# Antibody variants against a Salmonella enterica Ldh family oxidoreductase

The target, an Ldh family oxidoreductase from Salmonella enterica: MKVAFEELKGAFYRVLRSRNIAEDTADACAEMFARTTESGVYSHGVNRFPRFIQQLDNGDIIPDAKPQRVTSLGAIEQWDAQRAIGNLTAKKMMDRAIELASDHGIGLVALRNANHWMRGGSYGWQAAEKGYIGICWTNSIARSE

The starting Fv, with heavy chain (HC) and light chain (LC) each numbered sequentially: VH: EVQLVQSGAEVKKPGESLKISCKGSGYTFTEYQIHWVRQAPGQRLEWMGSIQAYNGETAYNQKFKDRFVFSLDTSVSTAYLQISSLKAEDTAVYYCARVRTSILDYWGQGTTVTVSS VL: DIQMTQSPSSVSASVGDRVTITCSASQGDVAYINWYQQKPGKAPKLLIYHNNKLESGVPSRFSGSGSGTDFTLTISSLQPEDFATYYCQYTRSSILTFGGGTKLEIK

Predicted structure:
Amino acid sequence: MKVAFEELKGAFYRVLRSRNIAEDTADACAEMFARTTESGVYSHGVNRFPRFIQQLDNGDIIPDAKPQRVTSLGAIEQWDAQRAIGNLTAKKMMDRAIELASDHGIGLVALRNANHWMRGGSYGWQAAEKGYIGICWTNSIARSE
Amino acid sequence: EVQLVQSGAEVKKPGESLKISCKGSGYTFTEYQIHWVRQAPGQRLEWMGSIQAYNGETAYNQKFKDRFVFSLDTSVSTAYLQISSLKAEDTAVYYCARVRTSILDYWGQGTTVTVSS
Amino acid sequence: DIQMTQSPSSVSASVGDRVTITCSASQGDVAYINWYQQKPGKAPKLLIYHNNKLESGVPSRFSGSGSGTDFTLTISSLQPEDFATYYCQYTRSSILTFGGGTKLEIK
Repeated sequence: MKVAFEELKGAFYRVLRSRNIAEDTADACAEMFARTTESGVYSHGVNRFPRFIQQLDNGDIIPDAKPQRVTSLGAIEQWDAQRAIGNLTAKKMMDRAIELASDHGIGLVALRNANHWMRGGSYGWQAAEKGYIGICWTNSIARSE
Repeated sequence: EVQLVQSGAEVKKPGESLKISCKGSGYTFTEYQIHWVRQAPGQRLEWMGSIQAYNGETAYNQKFKDRFVFSLDTSVSTAYLQISSLKAEDTAVYYCARVRTSILDYWGQGTTVTVSS
Repeated sequence: DIQMTQSPSSVSASVGDRVTITCSASQGDVAYINWYQQKPGKAPKLLIYHNNKLESGVPSRFSGSGSGTDFTLTISSLQPEDFATYYCQYTRSSILTFGGGTKLEIK
């Protein structure tokens, strides 16, 4: 199982690097796709990766875009994802929500102009690892394959 | 090295059909899209559309939704542009190009098509 | 949808000159623009990608800049091999758009 994970991550990484994605971004993105596949969620892992690459090539995903905070009201923030890489952005926004919760008891981050998060459950586990309850929802355009 | 090699020049009469090939080498063909670009004599580059090599999905510039058909044979790493019912205004150089991250990074040498009436 | 306007449509210059070519989008928020060089009878060649990144093997005298709706290609010291036509290009939602081209000629 671990051997299969490293081979799969390696394959994702090579394809991302072929698109001139920075090393640290490619590594993080490949890690997330491989972890989603390892957990058995193929629809948002290995089976979704070709569609992700197509979206990158189509100009829908802007790999070096940075999410920007639009509004802040205490424990609640609104962010613009700037069409950045969706799974990496969702991870960063959950980290931000955790920071707000550590300061205020609860944290809420809303995100617009975002690309697909891949596996929504990943961010709930992210919060749980740090001792928080994470609740996520999003709209998605599903593609049956 | 990455190469896209196109079929040779064509001289045709109005009403005929033709099929231009674009063979990719030096890379995994199914990992990329192939785009078709037209350039009439003395004119600007004009995007015609694209085909995704791994699944055959196409996108056409609305101007080229009629008479122009993109296709693939992935077993020989080749994309095709078929033009039917040729018109004199189809006289142009036709390029194929590979896309990565919104970039046309490698181009075929072009196929000159002359439609004379 | 979004239109790209290149200017000038042609420019005459001498070897050693600094040349600037512009590309303007009809609407804002064009994230990435690319620049291509095309010599007569040849396929276009990528020069600058994603606004300001130099493609491998392209001389450093080429540079790109701009954001939003206005983008420029600059050749800092023109060489004989730089006389060509230059195109800007962007892609969004699978739609790919070229600028009208700028022909750079020997003065």

Binding was never measured; every structure and effect described here is a computational prediction.

## 1. HC 100 and LC 31, 91, 92

The first variant swaps R to N at HC position 100, A to L at LC 31, T to S at LC 91 and R to H at LC 92. Predicted affinity increases, and it becomes the running best.

In CDR-H3, HC N100 still rests against target R19 but hydrogen-bonds to the S18 backbone instead of N20. In CDR-L3, LC S91 and H92 both hydrogen-bond to the target's N58 backbone, while LC S94 loses its backbone bond there. LC L31 gives up target I62 and only grazes R83. HC E31 gains a salt bridge to target R14, and HC T101 loses touch with L56. Removing arginines beside the target's R19 and R83 may ease repulsion, although no swap is isolated.

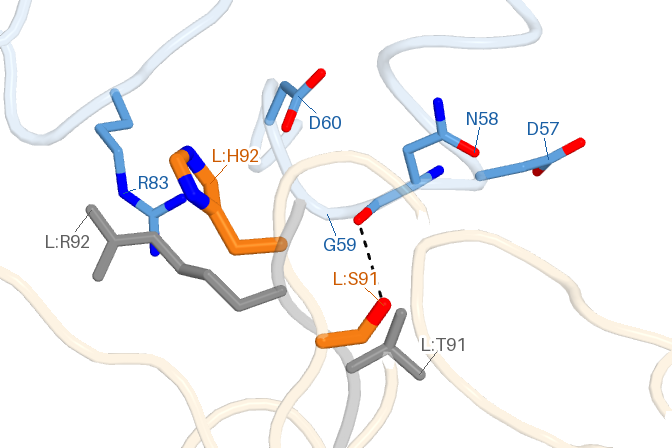
LC R to H at 92 and T to S at 91 near target N58, D60 and R83, with old side chains gray, new ones orange and target residues blue. Throughout, dashed lines are the polar contacts of just the one model drawn; the text follows the consensus of the predictions, so the two can differ.

## 2. LC 31, 92

Swapping L to K at LC position 31 and H to R at LC 92 leaves predicted affinity about the same, so neither is kept.

LC K31, in CDR-L1, lies against target I62, Q82 and R83 and hydrogen-bonds to Q82. LC R92 retains the backbone bond to target N58 and packs against R83, bringing positive charges together. That repulsion may offset the added contact.

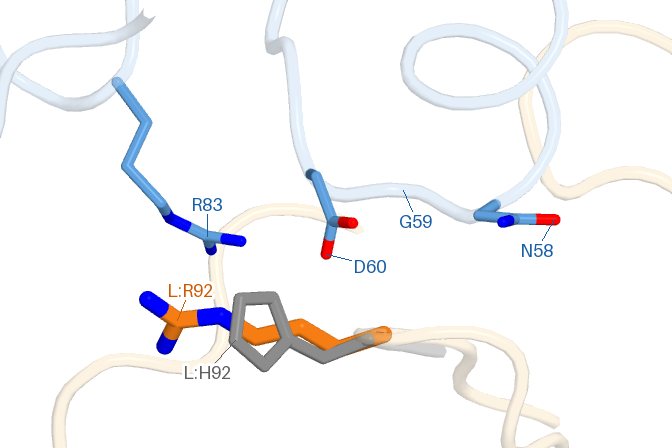
LC H to R at 92, with target N58, G59, D60 and R83.

## 3. HC 32 and LC 49, 90, 91

This variant combines Y to W at HC position 32 with Y to R at LC 49, Y to I at LC 90 and S to E at LC 91. It is expected to be a much weaker binder and is discarded.

The model cannot place it reliably, so only the old contacts offer clues. HC Y32 hydrogen-bonds to target S18 and packs against R19, while LC Y49 and Y90 merely brush the target. LC S91 bonds to the target's N58 backbone, where a longer, charged glutamate may fit poorly.

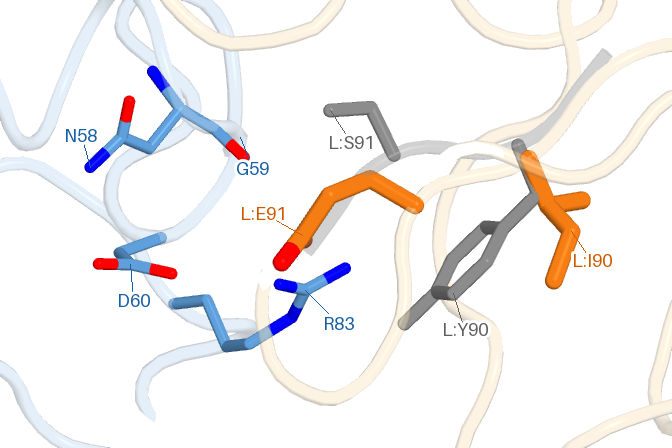
LC S to E at 91 and Y to I at 90, overlaid on the earlier pose beside target N58, D60 and R83.

## 4. HC 101 and LC 29, 53, 92

Here the swaps are T to R at HC position 101, D to Q at LC 29, K to H at LC 53 and H to Y at LC 92. They are predicted to diminish binding sharply, and the running best stands.

No dependable pose emerges. HC T101 sits against target R19, where an arginine would add bulk and like charge. Histidine, mostly neutral, would probably forfeit the salt bridge from LC K53 to target D64. Either could contribute.

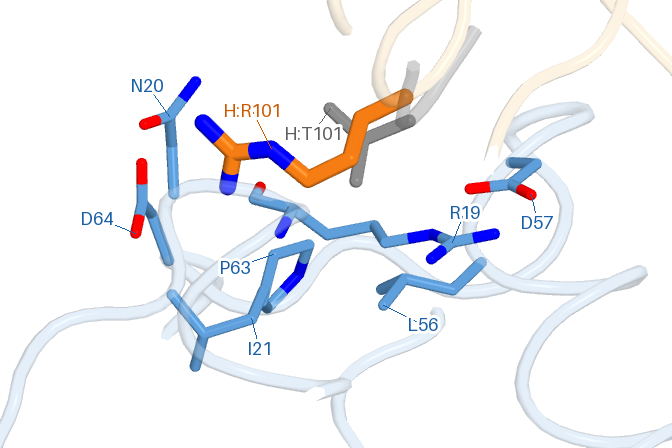
HC T to R at 101, with target R19, L56, D57 and P63.

## 5. HC 31 and LC 30, 32, 53

With E to Y at HC position 31, V to S at LC 30, Y to H at LC 32 and K to R at LC 53, predicted affinity decreases steeply. None is retained.

The binding geometry becomes uncertain. Tyrosine cannot reproduce the salt bridge from HC E31 to target R14. The smaller, more polar CDR-L1 residues may also weaken the packing of LC V30 against target Q82 and N113, and of LC Y32 against I62.

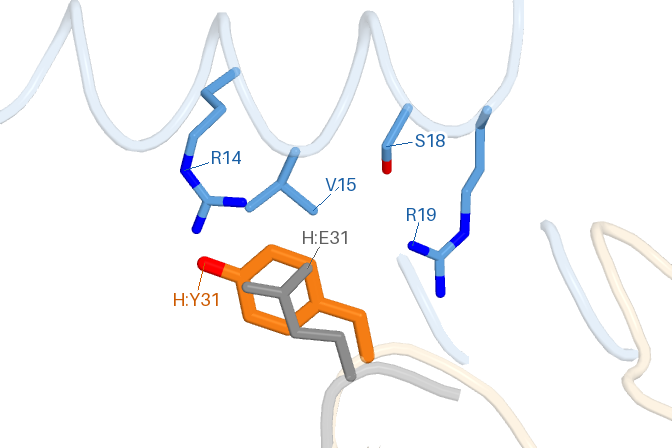
HC E to Y at 31, overlaid on the earlier pose near target R14, S18 and R19.

## 6. HC 101, 102

A far weaker binder is expected from swapping T to Y at HC position 101 and S to A at HC 102, and the pair is dropped.

In the running best, both residues hydrogen-bond to target D57 through their backbones. The variant has no trustworthy pose, but a tyrosine ring might displace the loop enough to break those bonds. Losing the serine hydroxyl could also matter.

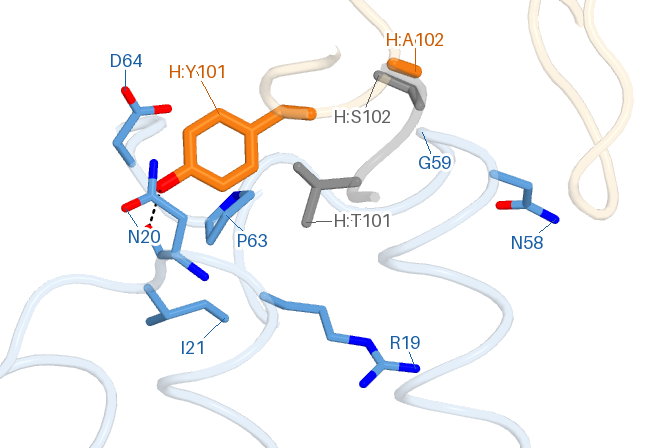
HC T to Y at 101 and S to A at 102, with target R19, N58, G59 and P63.

## 7. LC 31, 32

The next variant swaps L to F at LC position 31 and Y to R at LC 32. Predicted binding is essentially unchanged, and the running best stays.

LC F31 covers target I62, Q82 and R83. LC R32 keeps the I62 contact and trades a hydrogen bond to the target's Q82 backbone for a salt bridge with D64. This surface seems to accept varied side chains without necessarily rewarding extra contact.

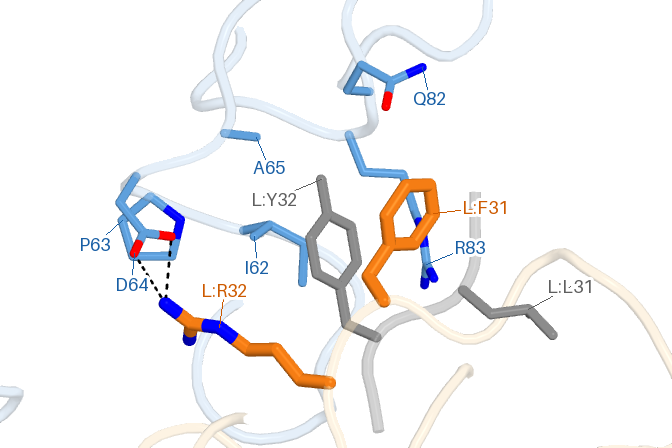
LC L to F at 31 and Y to R at 32, with target I62, D64, Q82 and R83.

## 8. HC 54 and LC 31, 55, 92

Y to F at HC position 54 and E to Q at LC 55 now join L to K at LC 31 and H to R at LC 92. The combination is predicted to boost binding and becomes the running best.

HC F54, in CDR-H2, packs against target P50 as the tyrosine did, and LC 55 makes no stable contact before or after. LC K31 again hydrogen-bonds to target Q82. LC R92 remains near target R83 but now forms a salt bridge with D60, while LC D29 gains a salt bridge and backbone hydrogen bond to R83. These pairings may offset the repulsion.

Since the swaps at LC 31 and 92 were neutral in variant 2, the gain appears to require HC F54, LC Q55 or both. Their own contacts do not show why.

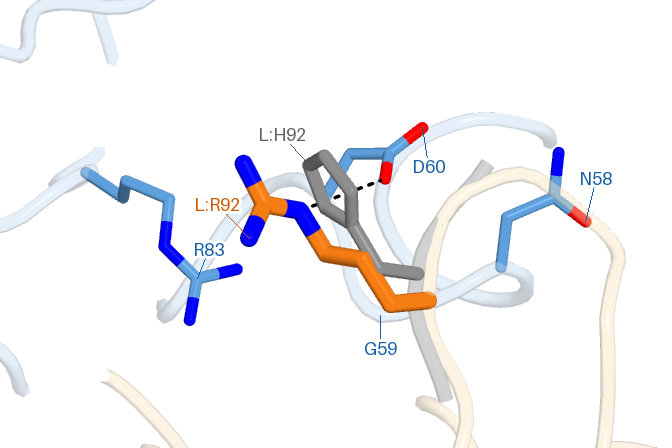
LC H to R at 92 in this combination, with target N58, G59, D60 and R83.

## 9. HC 31, 32, 57 and LC 91

This variant carries E to D at HC position 31, Y to D at HC 32, E to G at HC 57 and S to K at LC 91. A large decrease in predicted affinity rules it out.

Its placement is unresolved. Glycine removes the side chain through which HC E57 pairs with target R51 and hydrogen-bonds to Q54. HC 32 loses the ring that lay against target R19, and lysine may crowd the site of LC S91 beside target N58.

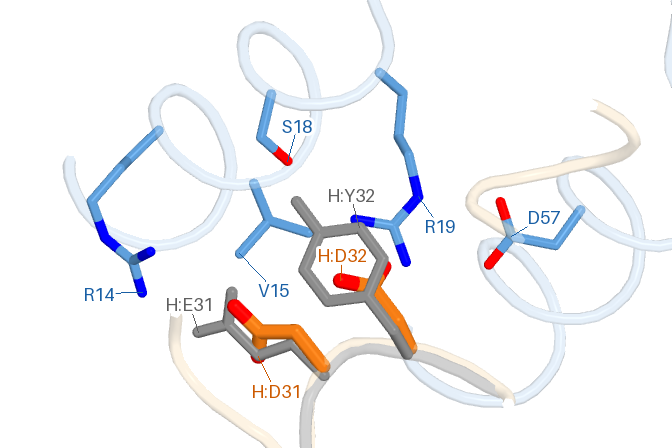
HC E to D at 31 and Y to D at 32, overlaid on the earlier pose near target R14, S18 and R19.

## 10. HC 101, 103

Swapping T to V at HC position 101 and I to A at HC 103 is expected to give a stronger binder. Both pass into the new running best.

HC V101 preserves the backbone bond to target D57 and the packing against R19 and L56, and now also touches P63. LC R92 additionally packs against target D60. Valine has threonine's shape with a methyl replacing the hydroxyl, which plausibly suits the nonpolar L56 and P63. HC 103 has no lasting target contact in either form, but an indirect contribution cannot be excluded.

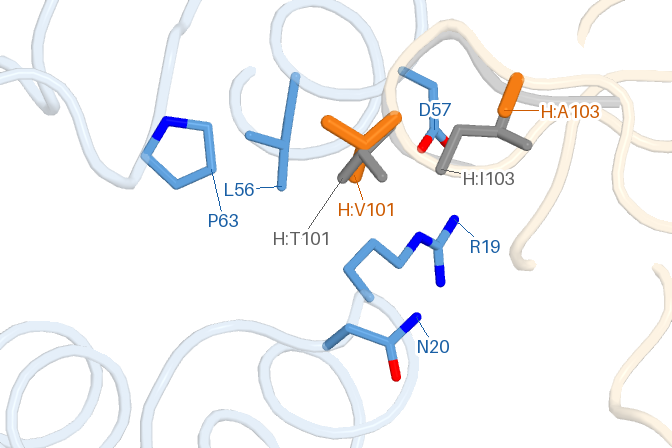
HC T to V at 101 and I to A at 103, with target R19, L56, D57 and P63.

## 11. HC 32, 57, 102 and LC 90

The swaps Y to F at HC position 32, E to S at HC 57, S to D at HC 102 and Y to K at LC 90 are predicted to diminish binding greatly. They are set aside.

Without a credible pose, the causes are conjecture. Phenylalanine lacks the hydroxyl that probably mediates HC Y32's hydrogen bonds to target S18 and R19. HC S57 cannot form the salt bridge to target R51, and HC D102 would put negative charge beside target D57.

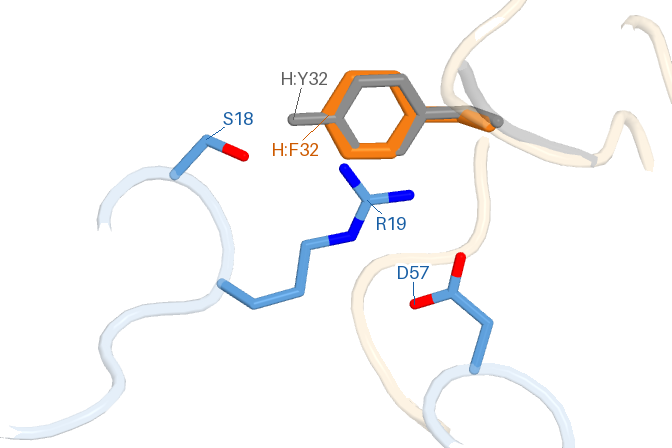
HC Y to F at 32, overlaid on the earlier pose with target S18, R19 and D57.

## 12. HC 31, 101

When E to D at HC position 31 accompanies V to G at HC 101, predicted affinity decreases markedly, leaving the running best in place.

The model settles on no firm arrangement. Aspartate keeps the charge of HC E31 but may be too short to reach target R14. Glycine removes HC V101's packing against target R19, L56 and P63 and may loosen the loop. The effects cannot be separated.

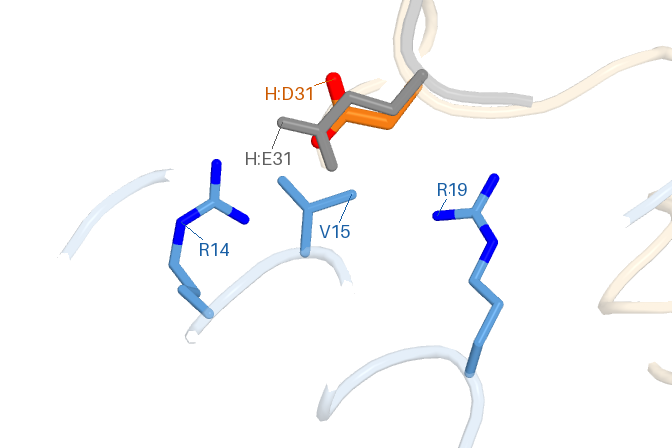
HC E to D at 31, overlaid on the earlier pose with target R14, V15 and R19.

## 13. HC 54, 101 and LC 93, 94

This variant pairs F to L at HC position 54 and V to G at HC 101 with S to R at LC 93 and S to N at LC 94. It is expected to bind far more weakly and is not adopted.

Again the pose is unreliable. HC G101, shared with variant 12, is a reasonable suspect. However, the other swaps could disturb HC F54's packing against target P50, or the hydrogen bonds from LC S93 and S94 to target D60 and N58.

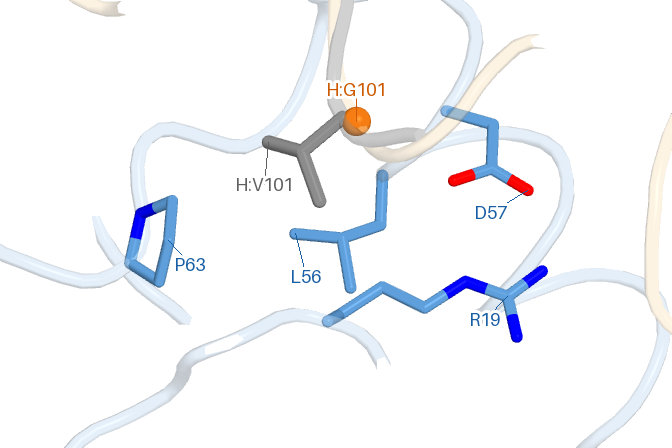
HC V to G at 101, overlaid on the earlier pose with target R19, L56, D57 and P63.

## 14. HC 28 and LC 93

Swapping T to Q at HC position 28 and S to K at LC 93 has little effect on predicted affinity, and neither is carried forward.

HC 28 loses only a glancing contact with target R14. LC K93 keeps the hydrogen bond to target D60, probably because that bond uses the binder's backbone. LC R92 no longer packs against target D60, at no evident net cost.

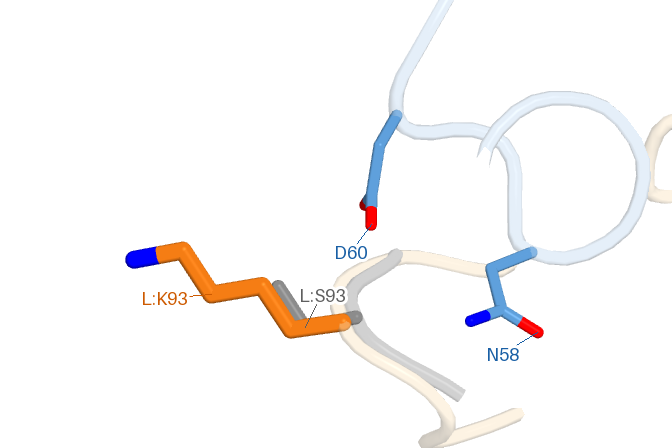
LC S to K at 93, with target N58 and D60.

## What the predictions favor

The best design overall is variant 10, which incorporates variants 1 and 8. It has a confidently modelled interface and is expected to be a much stronger binder than the starting Fv.

Its sequence: VH: EVQLVQSGAEVKKPGESLKISCKGSGYTFTEYQIHWVRQAPGQRLEWMGSIQAFNGETAYNQKFKDRFVFSLDTSVSTAYLQISSLKAEDTAVYYCARVNVSALDYWGQGTTVTVSS VL: DIQMTQSPSSVSASVGDRVTITCSASQGDVKYINWYQQKPGKAPKLLIYHNNKLQSGVPSRFSGSGSGTDFTLTISSLQPEDFATYYCQYSRSSILTFGGGTKLEIK

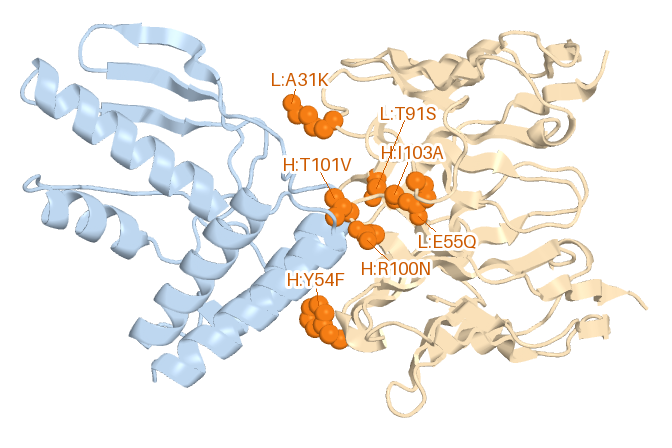
The final complex, with the target pale blue, the binder pale orange and side chains that differ from the start as orange spheres.

On the heavy chain, the predictions favor glutamates at HC 31 and 57, opposite target R14 and R51, and tyrosine at HC 32 against S18 and R19. They also favor an aromatic ring at HC 54 over target P50, a neutral polar residue at HC 100, and a compact branched one, preferably valine, at HC 101. Backbone bonds from HC 101 and 102 hold target D57.

Target N58 is a hydrogen-bonding hub for HC Q33, the small serines at LC 91 and 94, and the LC 92 backbone. Around it, the favored design pairs LC D29, K53 and R92 with target R83, D64 and D60, respectively. LC 31, 32 and 93 appear more tolerant of change.

The predictions argue against bulky residues or glycine at HC 101, long charged residues at LC 91, and altering HC E31, Y32 or E57. Each of these swaps came with others, so the cautions are inferences from combinations.